# An antibody Fv against a HicA family toxin

A glutamine lay at the heart of this site, on a strand leading into a short loop, with the antibody's CDR-H3 against it. The target was a type II toxin-antitoxin system HicA family toxin from Methanomicrobiales. All structures and binding outcomes here were computed, not measured.

Target sequence: MPKLPVVSSSDIVRVLEKLGYSFVHQRGSHIKMVKETDNKRHMIIIPLRKEQTRPTLNNILNDIANHNDITKEDLVALFR

Starting Fv: VH: EVTLKESGPALVKPTQTLTLTCTFSGFGLSISNVVVGWIRQPPGKALEWLANIFSFNEKDYNPSLKNRLTISKDTSKNQVVLTMTNMDPVDTATYYCARLYIYALDVWGQGTMVTVSS VL: DIQMTQSPSSLSASVGDRVTITCLASEDIDDVLAWYQQKPGKAPKLLIYAADTLQSGVPSRFSGSGSGTDYTLTISSLQPEDFATYYCQQLYDPPYTFGGGTKVEIK

The two are predicted to dock like this:
Amino acid sequence: MPKLPVVSSSDIVRVLEKLGYSFVHQRGSHIKMVKETDNKRHMIIIPLRKEQTRPTLNNILNDIANHNDITKEDLVALFR
Amino acid sequence: EVTLKESGPALVKPTQTLTLTCTFSGFGLSISNVVVGWIRQPPGKALEWLANIFSFNEKDYNPSLKNRLTISKDTSKNQVVLTMTNMDPVDTATYYCARLYIYALDVWGQGTMVTVSS
Amino acid sequence: DIQMTQSPSSLSASVGDRVTITCLASEDIDDVLAWYQQKPGKAPKLLIYAADTLQSGVPSRFSGSGSGTDYTLTISSLQPEDFATYYCQQLYDPPYTFGGGTKVEIK
């Protein structure tokens, strides 16, 4: 299992944009990102953080990897 | 590159409705996926936020301008439209549209001056 | 409504000076704060978002700091092109209020 990098909300947004997500809304300190394809819609809520907590980051990465049919290892590589 | 440009009348009479249009240009992007806000600035005064329109047609309005503002997207023209009813001389300002992108207004139009006078 | 109190309203400084501008929010805004620069006759330009993150293309002499209700913009060594008016804005909850502005003038 590759080591998880220390990541910010901006880092997560950057990776999501590479995967086809768009910024669609925000309220308080939470960002909504959405990817829409012909038959598929995936929404992710990202809290504003300079450094994401490990549980939050794991949940976000698992959700992204699962929806995009990529391994968590390949996803973590996009942060580097 | 993302650009925004405001258009509308330079002069409006009191009680009339102001209609402003923000035209979006962006490589590979549609206005339907762009979050746009409107801001105004009276001459020599501070910036005042007016309204946002998010993706999926969610909207926020400045409550101090209650019931005077309507914001919408015209995706066929790649535009956001703001209307403001019952204009008054105190509404004289430069009006800006800007893209909201992750905690900030990161791209601004050049602004359009609107004078409300008899 | 969240009030943004910006200080000072104006200041005079020389090229090379360190300049500090503050914004106080009337309630916790959880770092959802931006700083803008505006030159006369022009639209505002984003400098800092998320309280402390520098926008692409903005010189490193600009920095943001703070948390909760207290936020600061610092210019470490003022340059001739930095004479402008600066605004903070909270984007935590609508209405998304701006500070009153700080005019930085040449001494």

Numbering is sequential along each chain. Binder residues are marked heavy-chain or light-chain, and the baseline means the best design at the time.

## CDR-H3 and the light-chain loops

Introducing heavy-chain L100Y and I102Q with light-chain D52Y lowered predicted affinity. The heavy-chain pair had rested on target V13, F23 and Q26, while the aspartate formed a salt bridge with target K50. Losing hydrophobic packing and charge pairing may have mattered, but the mutant could not be placed reliably.

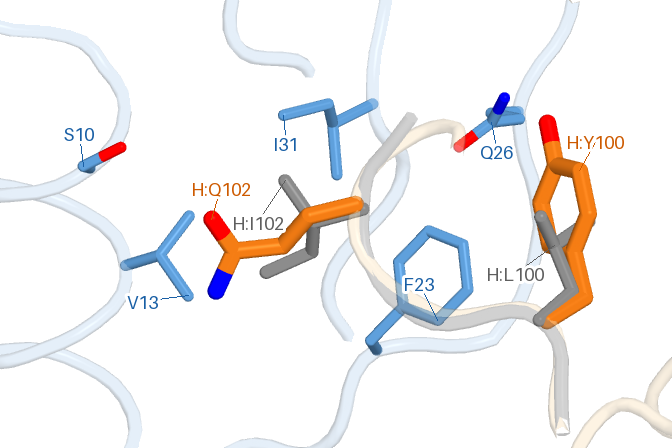
Heavy-chain I102Q and L100Y, overlaid on the baseline pose near target V13, F23 and Q26, with old side chains gray, new ones orange and target residues blue. The close-ups each come from a single predicted structure, whose polar contacts are dashed; the text counts only contacts that most of the models share.

Predicted affinity for the mutant with heavy-chain L100F and light-chain Y49H and Y92F went down. Light-chain Y92 had lain against target G28 and S29, bonding backbone to backbone with the glycine, while light-chain Y49 only grazed target S10. An uncertain pose left the cause open.

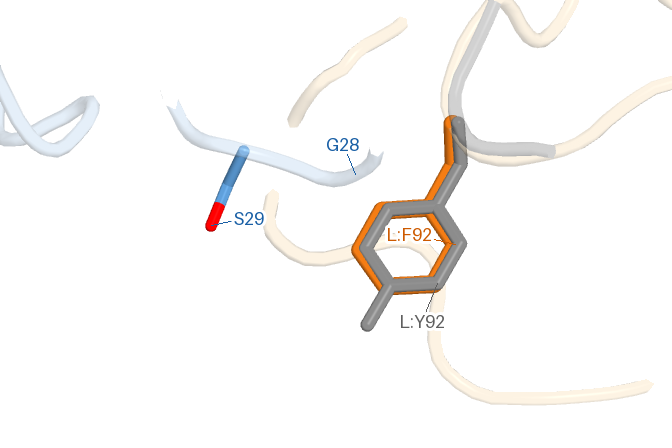
Light-chain Y92F beside target G28 and S29.

Heavy-chain F54Y and D60S with light-chain D30N and Y92L seemed to hurt predicted binding badly. The replaced aspartates had paired with target R27 and R49, respectively. Neutralizing them was a plausible cost, though no dependable structure confirmed it.

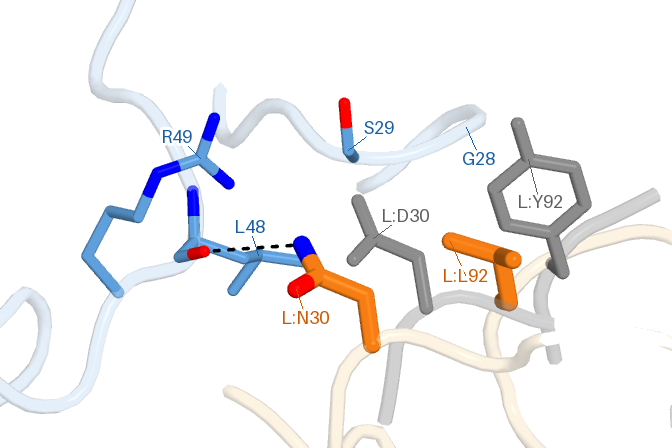
Light-chain D30N and Y92L near target G28, S29 and R49.

Introducing heavy-chain L100Y and Y103W with light-chain Y92M lowered modelled affinity. The new tyrosine reached target F23 and hydrogen-bonded to Q26, the tryptophan added target S9, and the methionine preserved its predecessor's contacts. Light-chain P94, however, left target R27. The bulkier CDR-H3 may have disturbed the neighboring fit.

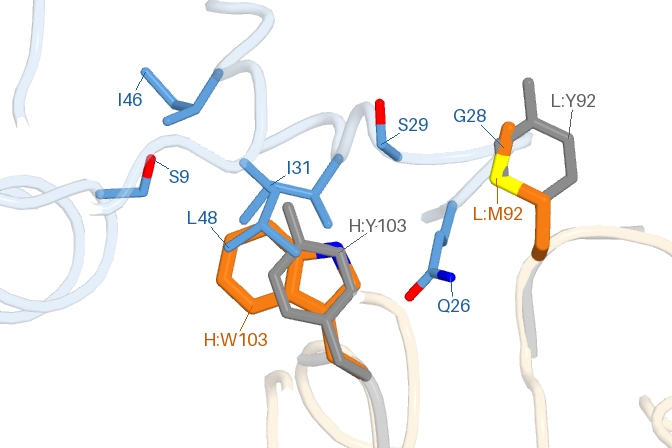
Heavy-chain Y103W and light-chain Y92M among target S9, Q26, G28 and L48.

Predicted affinity fell sharply for heavy-chain E58Q and I102L with light-chain L91H. The glutamate had touched target H25, the isoleucine had covered target V13 and F23, and the light-chain leucine had skimmed target Q26 and G28. Without a trustworthy pose, the drop went unexplained. The starting design remained the baseline.

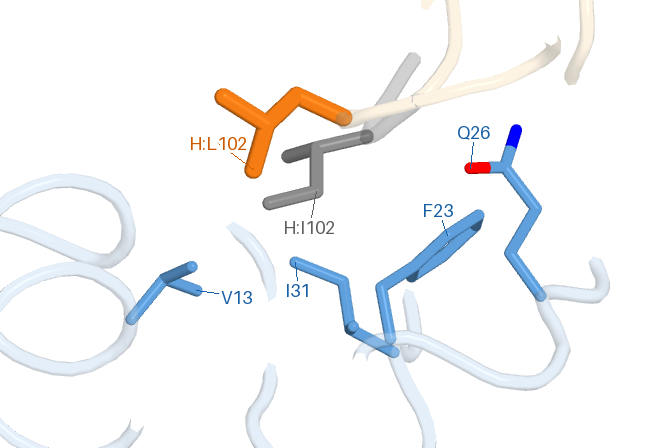
Heavy-chain I102L, overlaid on the baseline pose near target V13, F23 and I31.

## The target strand and its hydrophobic neighbors

Heavy-chain F54W, S55A and Y103F with light-chain D31I seemed to help predicted binding, and this mutant became the baseline. The tryptophan extended from target H25 to Q26, and the alanine kept the backbone hydrogen bond to target V24, which needed no hydroxyl. Heavy-chain F103 retained the tyrosine's contacts and also nestled against target Q26, S29 and H30. Light-chain I31 settled on target L48, which the aspartate had hardly reached.

Better nonpolar coverage probably outweighed the packing lost by light-chain D52 on target K50 and light-chain Y92 on target S29, though no change was isolated.

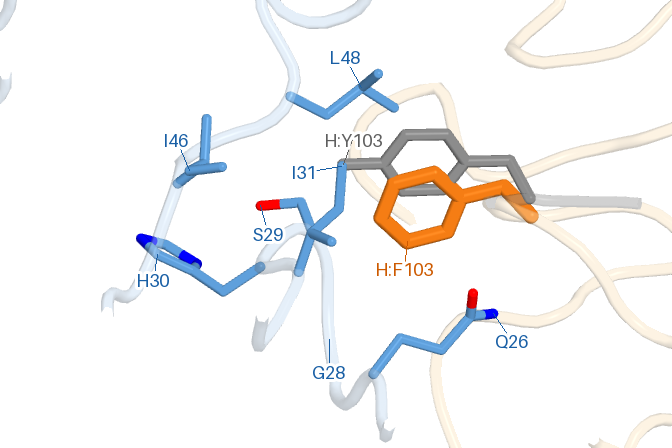
Heavy-chain Y103F among target Q26, S29, H30, I31 and L48.

Introducing heavy-chain N33R and I102V with light-chain Y49G raised predicted affinity, and all were carried forward. The shorter valine gave up target V13 but held F23 and I31. The arginine only brushed target F23, and the glycine made no lasting contact. Heavy-chain Y101 gained packing against target E17, so trimming nearby bulk may have let CDR-H3 settle.

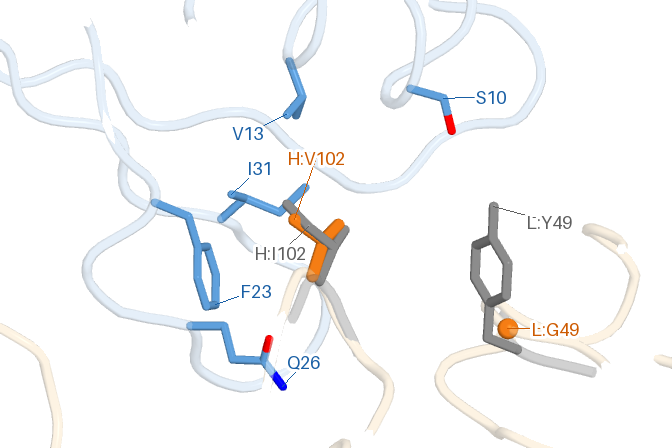
Heavy-chain I102V and light-chain Y49G near target S10, V13, F23 and I31.

Predicted affinity for heavy-chain R33Y and A55L with light-chain Y92Q went down steeply. The backbone bonds and packing at target V24 and G28 survived, and only a glancing contact with target F23 disappeared. The contacts did not explain so large a loss.

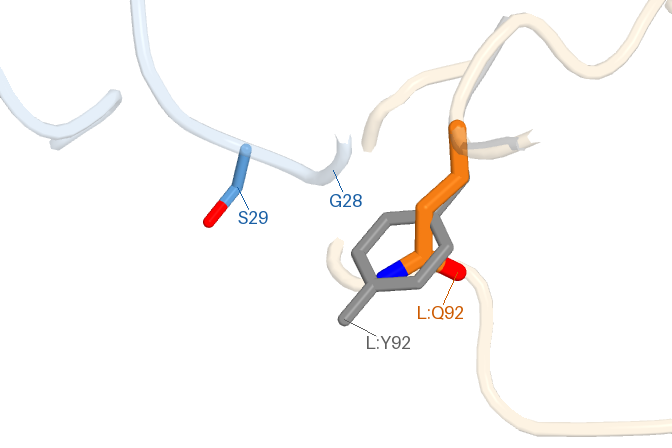
Light-chain Y92Q beside target G28 and S29.

Heavy-chain W54S, A55M and L100V with light-chain T53Q seemed to hurt greatly in the prediction. Serine could not replace the tryptophan's broad surface on target H25 and Q26, and glutamine lost the threonine's hydrogen bond to target K50. Heavy-chain V102 also left target F23 and I31. The methionine's added reach to target S22 apparently did not compensate.

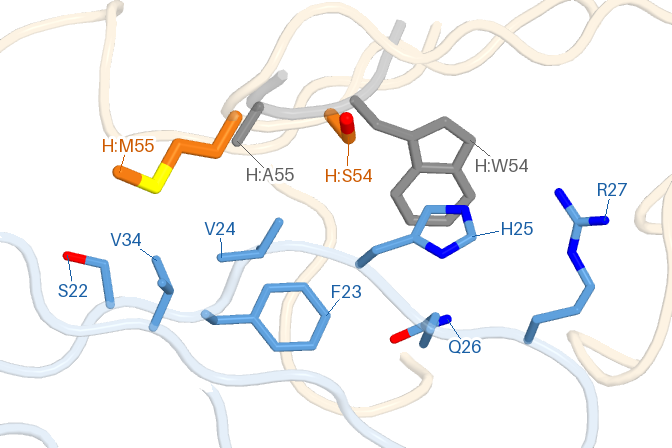
Heavy-chain A55M and W54S along target S22, V24, H25 and Q26.

## Around target L48 and K50

Introducing heavy-chain A104K with light-chain G49Y and A50D raised computed affinity, giving a new baseline. Neither the lysine nor the restored tyrosine touched the target steadily. Light-chain D50, like the alanine, leaned on target L48 and made a backbone hydrogen bond with K50. The benefit may have been indirect: target Q26 gained packing from heavy-chain L100 and a backbone hydrogen bond with light-chain L91. Negative charge may also have suited this basic loop.

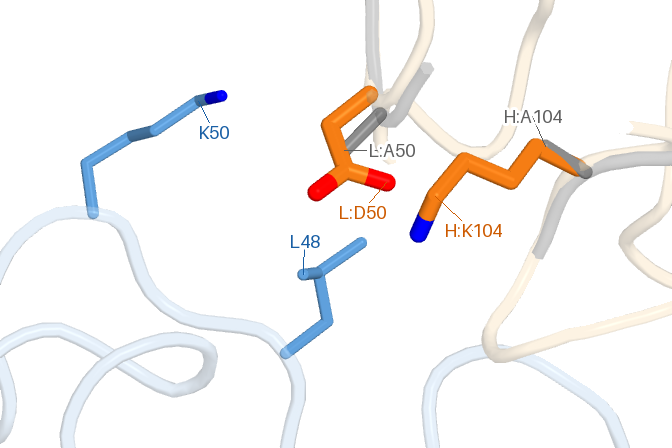
Light-chain A50D and heavy-chain A104K with target L48 and K50.

Predicted affinity for light-chain D50E, D52W and Y96H stayed about the same, so the baseline stood. The longer glutamate formed a salt bridge with target K50, while the tryptophan exchanged an existing bridge for packing on that lysine. Relocating the charge pair may have balanced the trade.

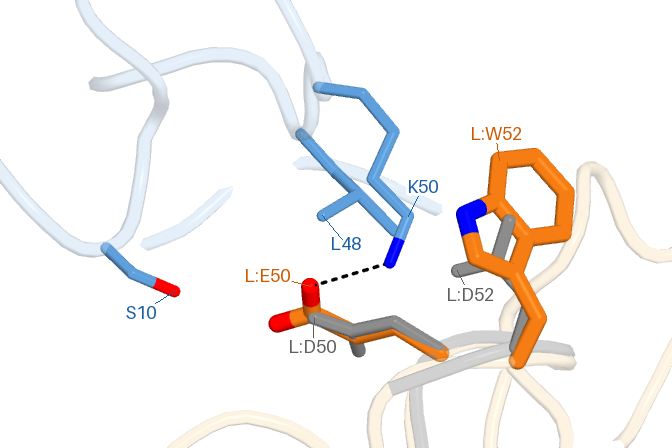
Light-chain D50E and D52W near target L48 and K50.

The light-chain changes I31R, V32I, L91D and Y96W seemed to hurt modelled binding severely. Arginine abandoned target L48 and put positive charge near K50, although the new isoleucine reached L48. The aspartate lost the backbone bond with target Q26, and hydrogen bonds to target H25 and K50 disappeared elsewhere. Repulsion and lost bonding probably both contributed.

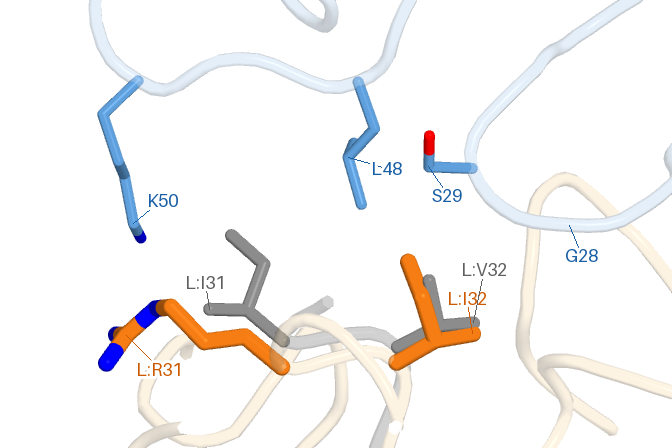
Light-chain V32I and I31R near target S29, L48 and K50.

## The edges of the site

Introducing heavy-chain F56V and E58R with light-chain I31Y and D50S lowered predicted affinity sharply. Valine fell short of target V34, while arginine lost the glutamate's hydrogen bond to target H25 and approached the like-charged target K32. The tyrosine scarcely met target L48, and the serine lost the backbone bond with target K50. Target R27 switched partners from heavy-chain D60 to light-chain D93. The damage was too widespread to assign to one change.

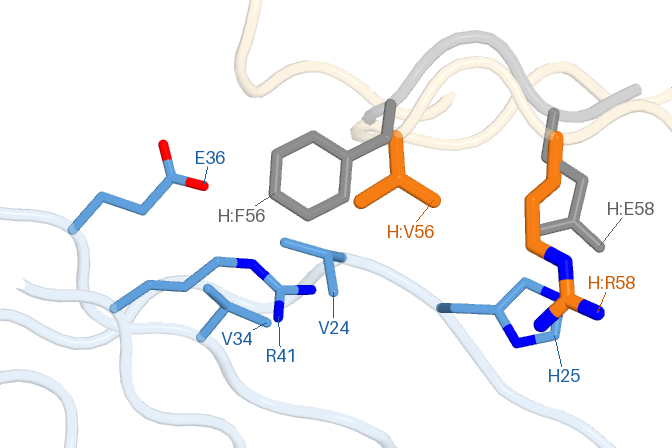
Heavy-chain F56V and E58R near target V24, H25 and V34.

Predicted affinity for heavy-chain Y101I with light-chain D50S and T53V dropped far below the baseline. The tyrosine had offered a ring to target F23 and a hydrogen bond to E17, whereas isoleucine merely grazed F23. Both light-chain positions lost their hydrogen bonds with target K50. Stripping polar partners from these charged residues was a likely cause.

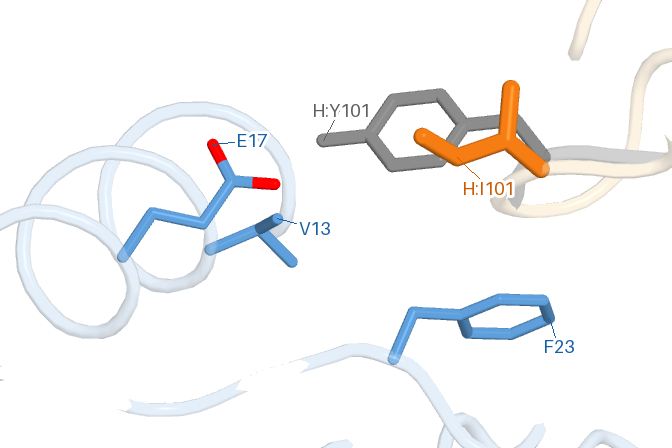
Heavy-chain Y101I near target V13, E17 and F23.

Heavy-chain V102L with light-chain V32T and P94E seemed to do little to predicted binding, and the changes were not kept. Leucine reached target V13, and threonine stayed on target S29. The glutamate paired with target R27, but heavy-chain D60 lost its own bridge there, and light-chain L91 lost its bond with target Q26. Gains and losses apparently cancelled.

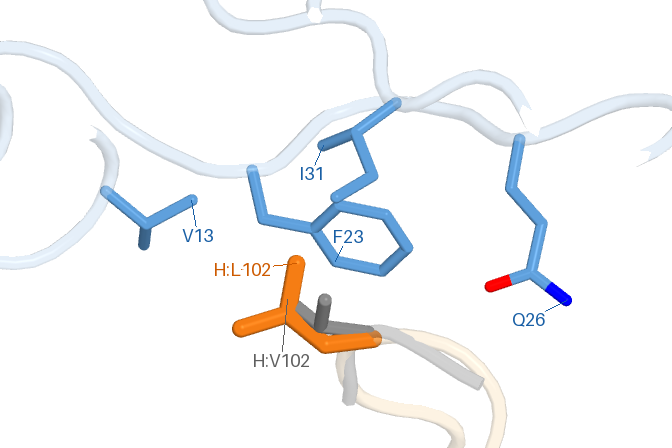
Heavy-chain V102L near target V13, F23 and I31.

## The whole interface

The best design carried heavy-chain N33R, F54W, S55A, I102V, Y103F and A104K with light-chain D31I and A50D. Its predicted binding was far better than at the start. Its interface was modelled with confidence and included a hydrogen bond from heavy-chain R33 to target S22.

Final Fv: VH: EVTLKESGPALVKPTQTLTLTCTFSGFGLSISRVVVGWIRQPPGKALEWLANIWAFNEKDYNPSLKNRLTISKDTSKNQVVLTMTNMDPVDTATYYCARLYVFKLDVWGQGTMVTVSS VL: DIQMTQSPSSLSASVGDRVTITCLASEDIDIVLAWYQQKPGKAPKLLIYDADTLQSGVPSRFSGSGSGTDYTLTISSLQPEDFATYYCQQLYDPPYTFGGGTKVEIK

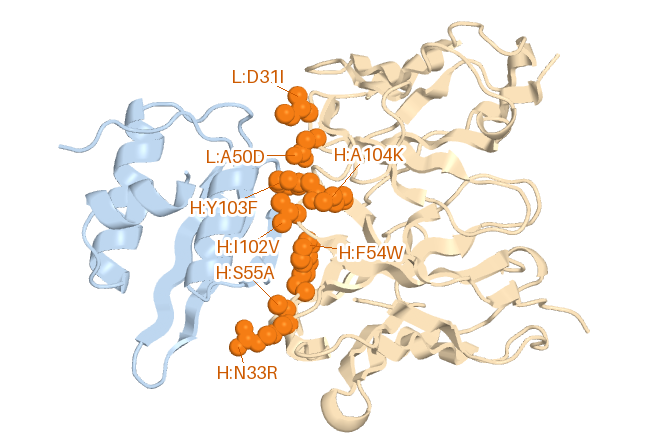
The final complex, with the target pale blue, the binder pale orange and side chains that differ from the start as orange spheres.

The predictions favored aromatic cover along the target strands: heavy-chain W54 on H25 and Q26, heavy-chain F56 on V24 and V34, heavy-chain Y101 between F23 and E17, and heavy-chain F103 across Q26, I31 and L48. Aliphatic residues suited heavy-chain 102, against target F23, and light-chain 31, against target L48. Backbone bonds to target V24, Q26 and G28 ran through the favored fit, with a small residue at heavy-chain 55, leucine at light-chain 91 and tyrosine at light-chain 92.

Around that core, the predictions favored acidic partners for target R27 and K50, and hydrogen bonds from heavy-chain E58 and light-chain T53. They argued against positive charge near target K32 or K50, shrinking the contacting aromatics, rings at heavy-chain 100 and long side chains at heavy-chain 55. Because every mutant combined several changes, these single-position preferences remained inferences.